The target is a DUF5615 domain-containing protein from the Microgenomates group.

Target sequence: MSKNKSQQSKKEKFRLLLDSAFAKPEFFPKLRKKTNLAHMVHDYSMSPQAEDEEIYQKATKENRFVLTVNFKDFKKLVKKGRSGIIGIDSYLTNDQIDEFVSDFVSGKDSEDFIGKAIKI

Starting minibinder: SPFYSPEESAYLERVADLFAEFVRRNGLGSRLRLFWFQGFIDEFLGRLPGEDPEDLFREFFRRHGIPVR

Predicted starting complex, target first:
């Protein structure tokens, strides 16, 4: 009996990259359950001073969306066929971020957002 | 914002601007400003309506062992 991995009509889970402004993924438990959540410093050992372009290039290489509080700067970098950018306000608590981003990703196909920049 | 009225959001945007200026004048590095601000908000949001933001900024940094003026 073979296990069938469906290729049709499947929604792709979001894979997210937290930039250096964010706490460790353990502070976002709801989001961690709904996405593949990584942190640029704690999971990829990138410098916390890495340039935005370096962060975007890493996200593209790892098939991750950048989650950022610096939407204006990251929006300039977004390119068709590459990683997307999700921007949020800078004055949200960890609990608010966890709930709000989790609500946004719920029921959505990450493939629909590739190469796009959206402020939620 | 789903969490804040327009008036609250405007106030918090002003607090973010004050924080950025505070970080700049204390020489704390522009690249870590957003990291520090997220930490500040997570710890001090509930006190902001009743207290001077700059007093809270000083308390935040001193609590984390960072000398500020």
């Amino acid at each position: 009996m073979s296990k069938n991995k469906s290729q049709q009509s499947k929604k792709e889970k979001f894979r997210l990259l937290l930039d250096s402004a964010f706490a460790k993924p353990e502070f976002f438990p709801k989001l961690r359950k709904k996405t593949n959540l990584a942190h640029m410093v704690h999971d990829y050992s990138m410098s916390p001073q890495a340039e935005d372009e370096e962060i975007y290039q890493k996200a593209t290489k790892e098939n991750r969306f950048v989650l950022t509080v610096n939407f204006k700067d990251f929006k300039k970098l977004v390119k068709k066929g590459r990683s997307g950018i999700i921007g949020i306000d800078s004055y949200l608590t960890n609990d608010q971020i966890d709930e709000f981003v989790s609500d946004f990703v719920s029921g959505k196909d990450s493939e629909d957002f590739i190469g796009k920049a959206i402020k939620i | 914002s789903p969490f804040y009225s327009p008036e609250e959001s405007a106030y918090l945007e002003r607090v973010a601007d004050l924080f950025a200026e505070f970080v700049r004048r204390n020489g704390l590095g522009s690249r870590l400003r957003l990291f520090w601000f997220q930490g500040f908000i997570d710890e001090f949001l509930g006190r902001l309506p009743g207290e001077d933001p700059e007093d809270l900024f000083r308390e935040f940094f001193r609590r984390h062992g960072i000398p500020v003026r």

All the structures and outcomes here are model predictions, untested by experiment.

Were the binder to take on Tyr4→Glu, the predicted result would be a large loss of binding. In the starting design, our first parent, this loop tyrosine rests against the target's Tyr91 and hydrogen-bonds to its Gln96. With glutamate, the binder cannot be placed reliably. A shorter, charged side chain is probably a poor stand-in for a ring that both packs and presents a hydroxyl.

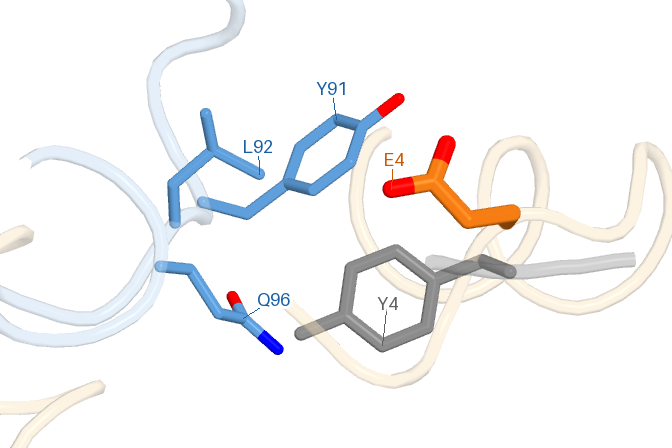
Tyr4→Glu is laid onto the parent's pose, with the old side chain gray, the new one orange, and target Tyr91, Leu92 and Gln96 blue. Throughout, dashed lines are the polar contacts of just the one model drawn; the text counts only contacts that most of the models share.

In the next round, Glu13→Val gives a large loss of predicted affinity. Glu13, in the binder's first helix, also lies against target Tyr91, and the variant has no dependable binding position. Valine may be too short to reach the ring, and its branching suits a helix poorly.

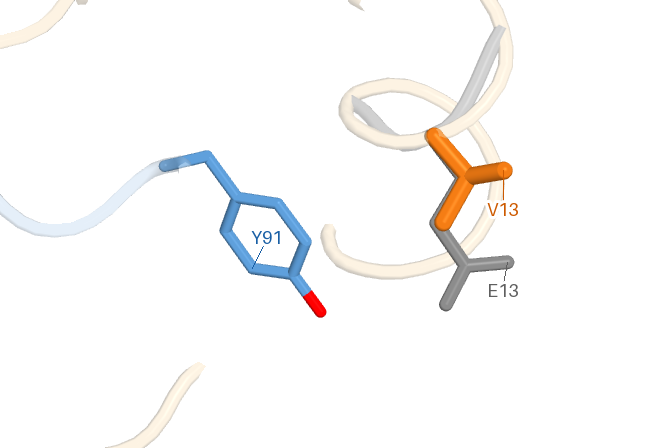
Glu13→Val is overlaid on the parent's pose beside target Tyr91.

Here is the prediction for Leu12→Tyr: binding is about flat. Either side chain reaches from the first helix to target Tyr91, so this position seems to have room for a ring. Binder Ile41 picks up a contact with target Leu92, to no clear benefit, and we keep the parent.

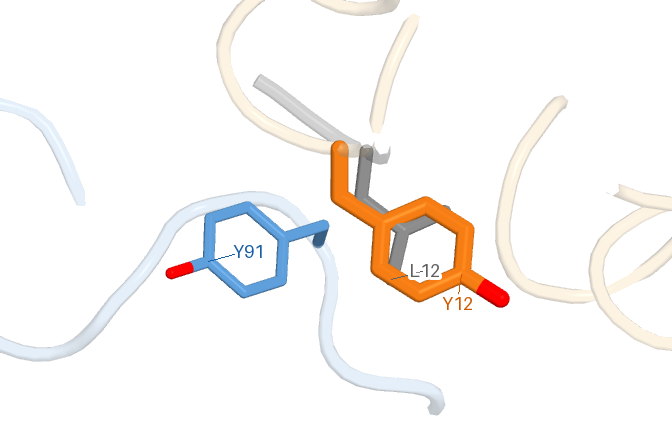
Leu12→Tyr is shown with target Tyr91.

Were the second helix to take on Phe37→Tyr/Gln38→Met/Asp42→Leu, we would expect far weaker binding. In the parent, Phe37 sits against target Ser90 and Tyr91, Gln38 only brushes the target, and Asp42 hydrogen-bonds to the backbone of target Asn94. The variant yields no trustworthy complex. A leucine side chain cannot make that hydrogen bond, but any of the three substitutions could be responsible.

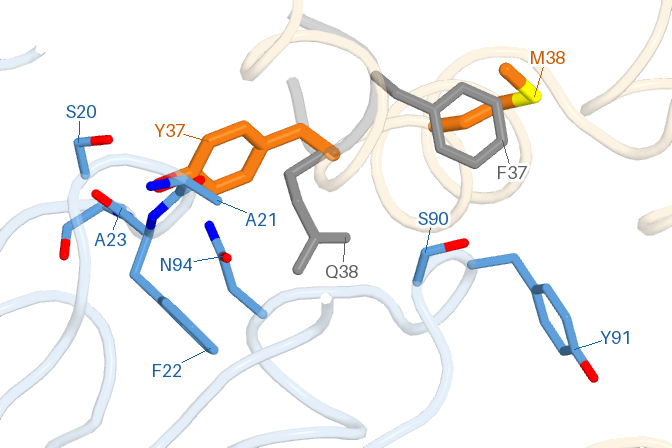
Phe37→Tyr/Gln38→Met is laid onto the parent's pose, with target residues including Ala21, Ser90, Tyr91 and Asn94.

The variant Asp42→Asn shows a large gain in predicted affinity. Asparagine keeps the hydrogen bond to the backbone of target Asn94, adds one to its side chain, and settles against target Thr93. The likely reason is that an amide, though about the size of a carboxylate, can donate hydrogen bonds as well as accept them. This becomes the parent.

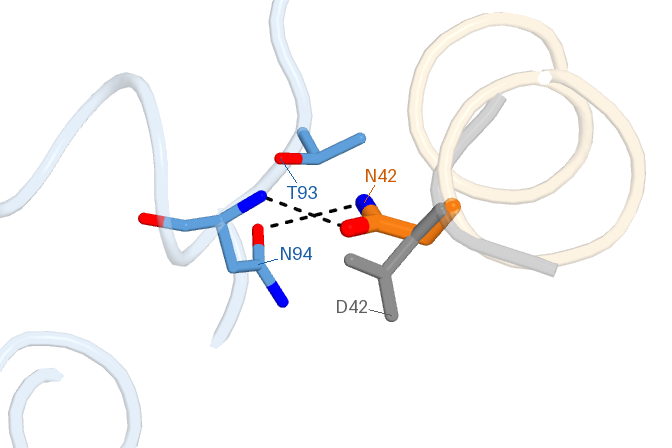
Asp42→Asn is shown with target Thr93 and Asn94.

For Phe35→Leu, the call is that modelled binding is down. Both side chains contact target Ala21 from the second helix, so the contacts alone do not explain the drop. Phenylalanine stays.

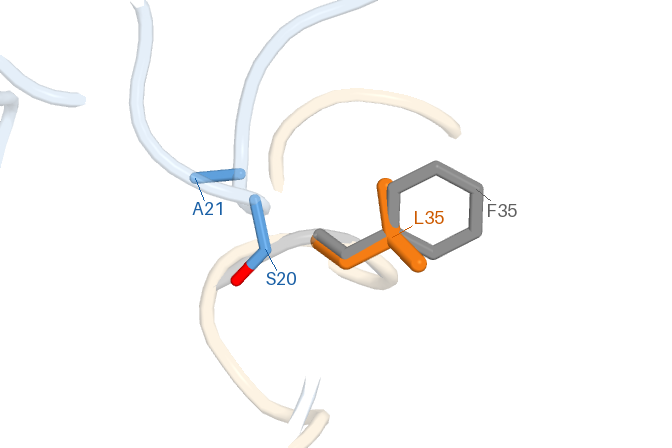
Phe35→Leu appears beside target Ser20 and Ala21.

If the binder took on Leu34→Tyr, predicted binding would hardly change. Like leucine, the tyrosine lies against target Val69 and Asn70, and it adds a hydrogen bond to the latter. That bond may only repay the cost of taking polar groups out of water. We keep leucine.

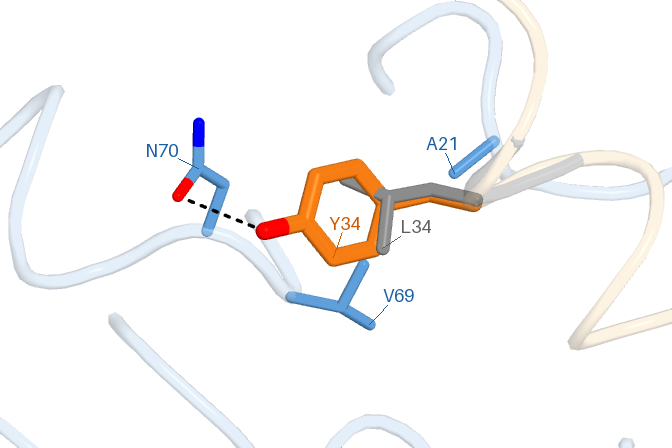
Leu34→Tyr is drawn with target Ala21, Val69 and Asn70.

With Ser9→Ala/Ala16→Glu/Leu45→Val, we get a gain in predicted affinity. In the binder's first helix, position 9 gives up a hydrogen bond to target Tyr91, while Glu16 forms one to target Ser90, which alanine scarcely reached. Binder Glu13 also no longer sits close to the like charge of target Asp89. Position 45, in the second helix, only grazes target Thr93 either way. The new bond and reduced repulsion may both help, but we cannot credit any one substitution. All three pass into the parent.

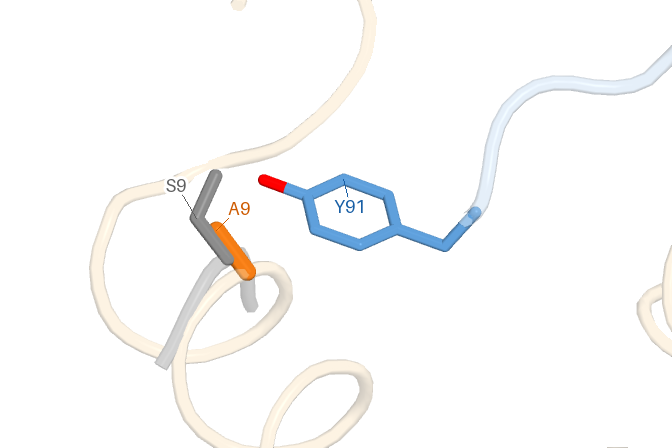
Ser9→Ala is shown beside target Tyr91.

Here is the call for Phe35→Val: predicted binding is roughly level. The side chain trades its contact with target Ala21 for one with Ser20, and binder Gln38 now meets target Ala21, which may compensate. Since leucine fared worse here, albeit in an earlier parent, size alone does not explain this position. The parent is unchanged.

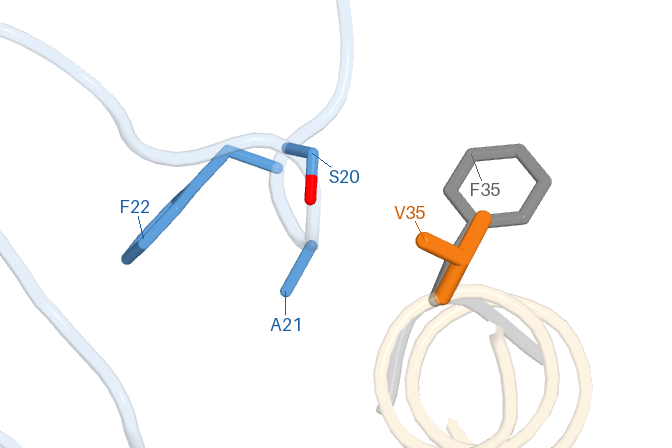
Phe35→Val is drawn with target Ser20, Ala21 and Phe22.

Were we to make Tyr4→Gly, the computed result would be a steep loss of binding. The tyrosine lies against target Tyr91 and Gln96 and hydrogen-bonds to the latter, whereas glycine holds no lasting contact. Together with the glutamate round, this suggests that losing the tyrosine is costly even when no charge is introduced.

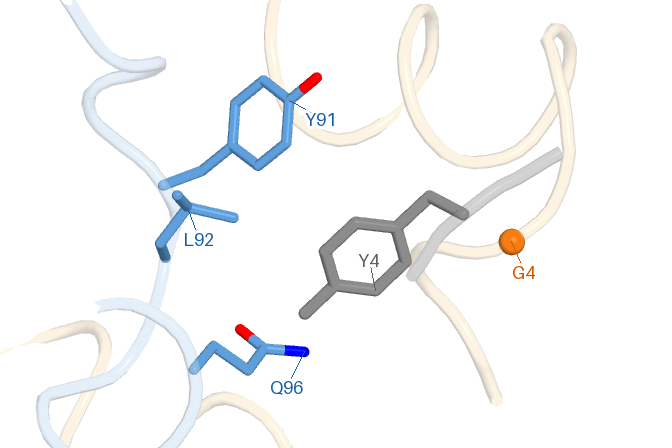
Tyr4→Gly appears with target Tyr91, Leu92 and Gln96.

The variant Phe35→Glu loses predicted affinity. Where the ring rested on target Ala21, glutamate only skims that residue and Ser20, and binder Leu34 comes away from target Val69 and Asn70. A carboxylate probably prefers water to this small, uncharged patch, and the neighbouring packing seems to suffer with it.

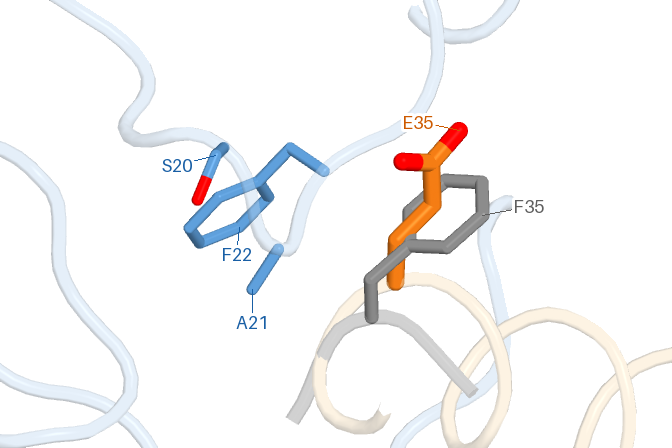
Phe35→Glu is shown with target Ser20, Ala21 and Phe22.

For Ser1→Met/Gln38→Ile/Ile41→Val, the prediction is that binding is down. Binder position 38 exchanges a hydrogen bond to the backbone of target Ser90 for nonpolar contact with target Ala21 and Val69. Val41 retains isoleucine's target partners, Tyr91, Leu92 and Thr93, and the binder's first residue stays marginal. Elsewhere, binder Phe3 loses target Leu92, although binder Ala9 gains target Tyr91 and binder Arg31 bonds to the backbone of target Gln49. The lost glutamine bond is a plausible cause, but this round does not isolate it.

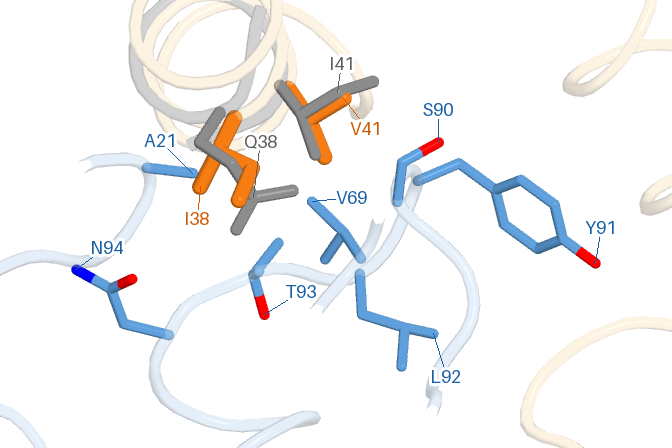
Gln38→Ile/Ile41→Val is drawn with target Ala21, Val69 and Ser90 through Asn94.

Were the binder to take on Gly29→Asp, the expected result would be improved binding. This glycine, in the loop before the second helix, has no stable contact with the target. Aspartate itself only brushes target Gln49, but binder Leu32 now leans on that residue. The benefit may therefore be indirect, perhaps through a less flexible loop. We carry it forward.

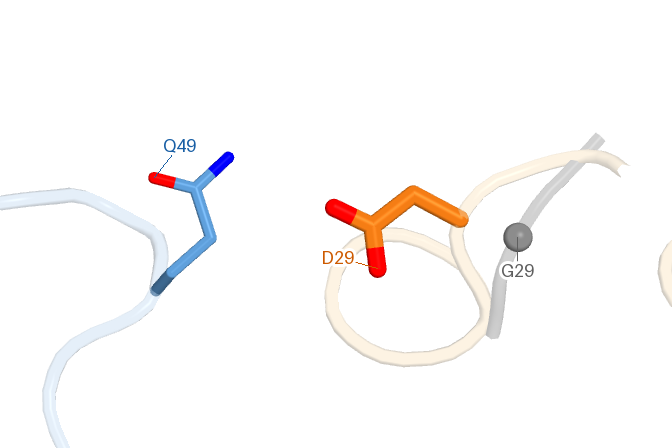
Gly29→Asp is shown near target Gln49.

The combination Tyr4→Thr/Leu12→Ala/Gln38→Glu brings a large loss of predicted affinity. In the parent, Tyr4 and Leu12 both contact target Tyr91, and Gln38 hydrogen-bonds to the backbone of target Ser90 and Leu92. No reliable arrangement emerges for the variant. Earlier rounds suggest that removing Tyr4 could be enough, though the other substitutions may contribute.

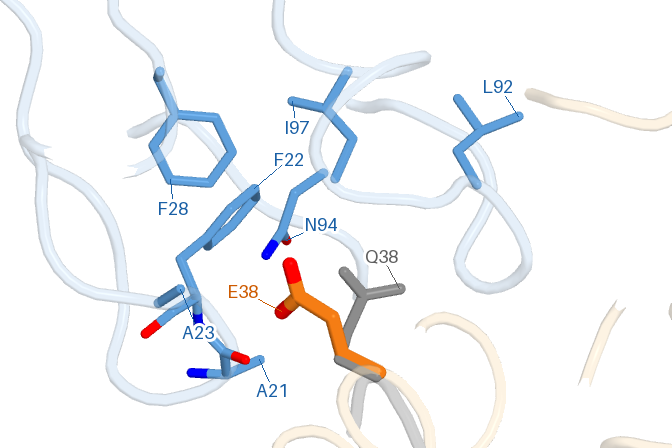
Gln38→Glu is laid onto the parent's pose, with target residues including Ala21, Leu92, Asn94 and Ile97.

Here is the prediction for Tyr4→Gln/Glu16→Ser/Gln38→Met: binding is sharply down. The binder gives up its loop tyrosine, the glutamate that bonds to target Ser90, and the amide that bonds to the target's backbone. Again its placement is uncertain, so we can neither describe new contacts nor divide the blame.

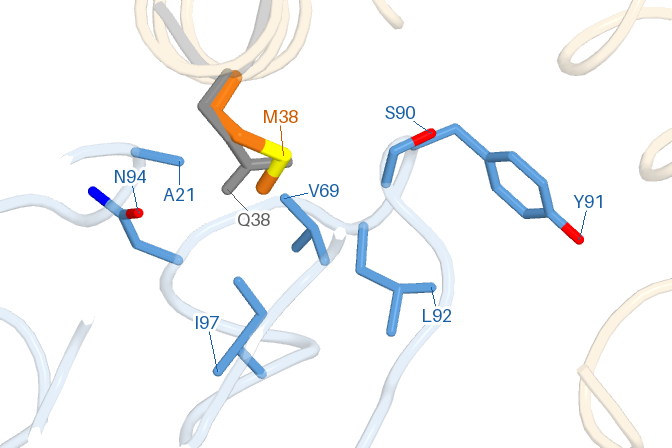
Gln38→Met is overlaid on the parent's pose, with target residues including Ala21, Val69, Ser90 and Leu92.

If the second helix took on Ser30→Pro/Leu34→Phe/Gln38→Arg, modelled binding would stay about the same. Binder Arg38 preserves the backbone bonds to target Ser90 and Leu92, adds a hydrogen bond to target Asn94, and lies along target Ala21 and Val69. Binder Phe34 adds contact with target Ser90, and binder Tyr4 with target Leu92, while position 30 stays out of the interface. Arginine may be covering glutamine's role as a donor, but the extra contacts bring no net gain, and the parent stands.

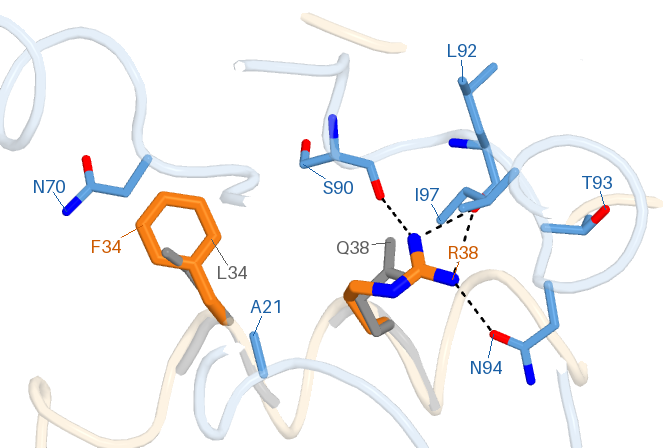
Leu34→Phe/Gln38→Arg appears with target residues including Ala21, Asn70, Ser90, Leu92 and Asn94.

On its own, Leu34→Phe gives near parity in predicted affinity. The ring meets target Val69 and Asn70 just as leucine does. Taken with tyrosine, this suggests that the patch accepts several bulky side chains without much preference, and leucine remains.

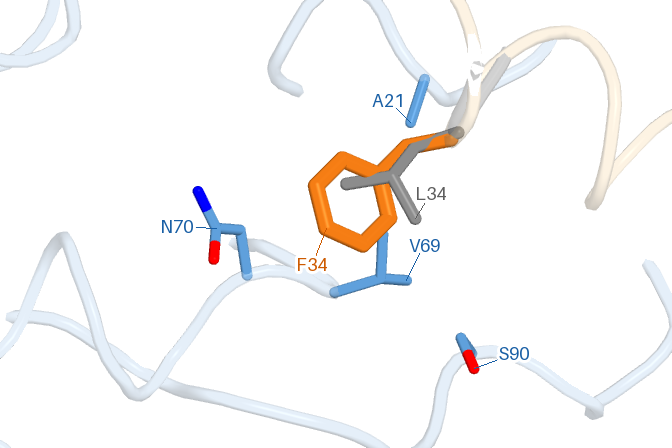
Leu34→Phe is drawn with target Ala21, Val69, Asn70 and Ser90.

For Gln38→Ile alone, the call is that predicted binding is down. Isoleucine contacts target Ala21 and Val69 but cannot make glutamine's bonds to the backbone of target Ser90 and Leu92. New contacts from binder Ala9 to target Tyr91 and from binder Ile41 to target Leu92 do not make up the difference. Those backbone groups apparently need a polar partner.

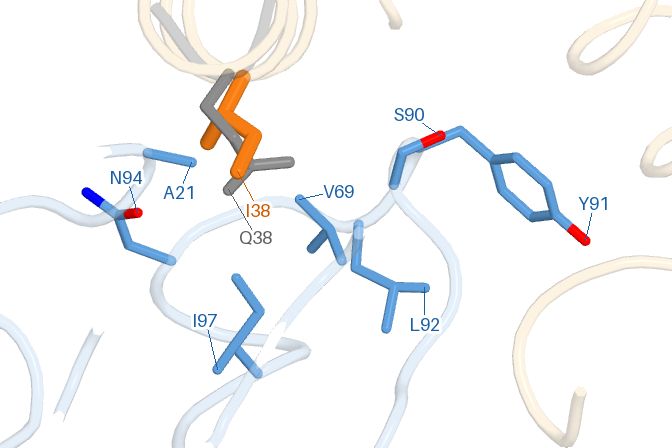
Gln38→Ile is shown with target residues including Ala21, Val69, Ser90 and Leu92.

The best design overall therefore carries Ser9→Ala/Ala16→Glu/Gly29→Asp/Asp42→Asn/Leu45→Val. It is predicted to bind far better than the start, and its interface is modelled with confidence.

Its sequence is: SPFYSPEEAAYLERVEDLFAEFVRRNGLDSRLRLFWFQGFINEFVGRLPGEDPEDLFREFFRRHGIPVR

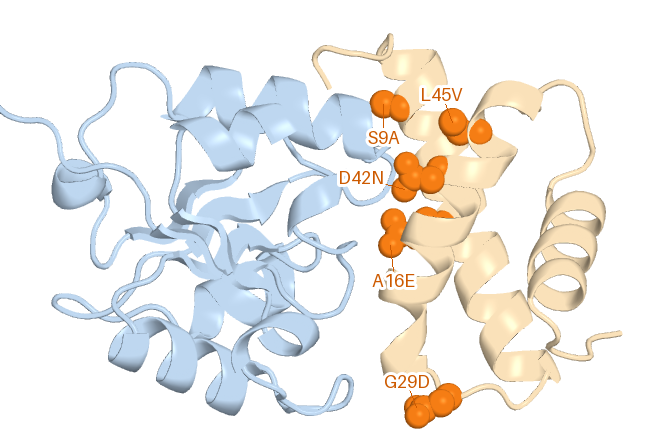
The whole final complex shows the target in pale blue and the binder in pale orange, with side chains that differ from the start as orange spheres.

So what does this target want from a binder? The predictions favor surrounding target Tyr91 with binder Tyr4, Leu12, Glu13, Phe37 and Ile41. Every variant lacking Tyr4 fares far worse, as does the one with valine at 13, while position 12 tolerates tyrosine. Binder Pro2 and Phe3 extend the interface to target Phe100, though neither is varied here.

Along the target's Ser90 to Asn94 stretch, the predictions favor hydrogen-bonding side chains: most clearly asparagine over aspartate at binder position 42, and glutamine, or possibly arginine, at 38. They also favor aspartate at 29 in the binder's loop, and Ala9, Glu16 and Val45 as a set. Binder position 34 accepts leucine, phenylalanine or tyrosine, and 35 accepts phenylalanine or valine. They argue against leucine or glutamate at 35, and against trading the backbone hydrogen bonds at 38 for nonpolar packing.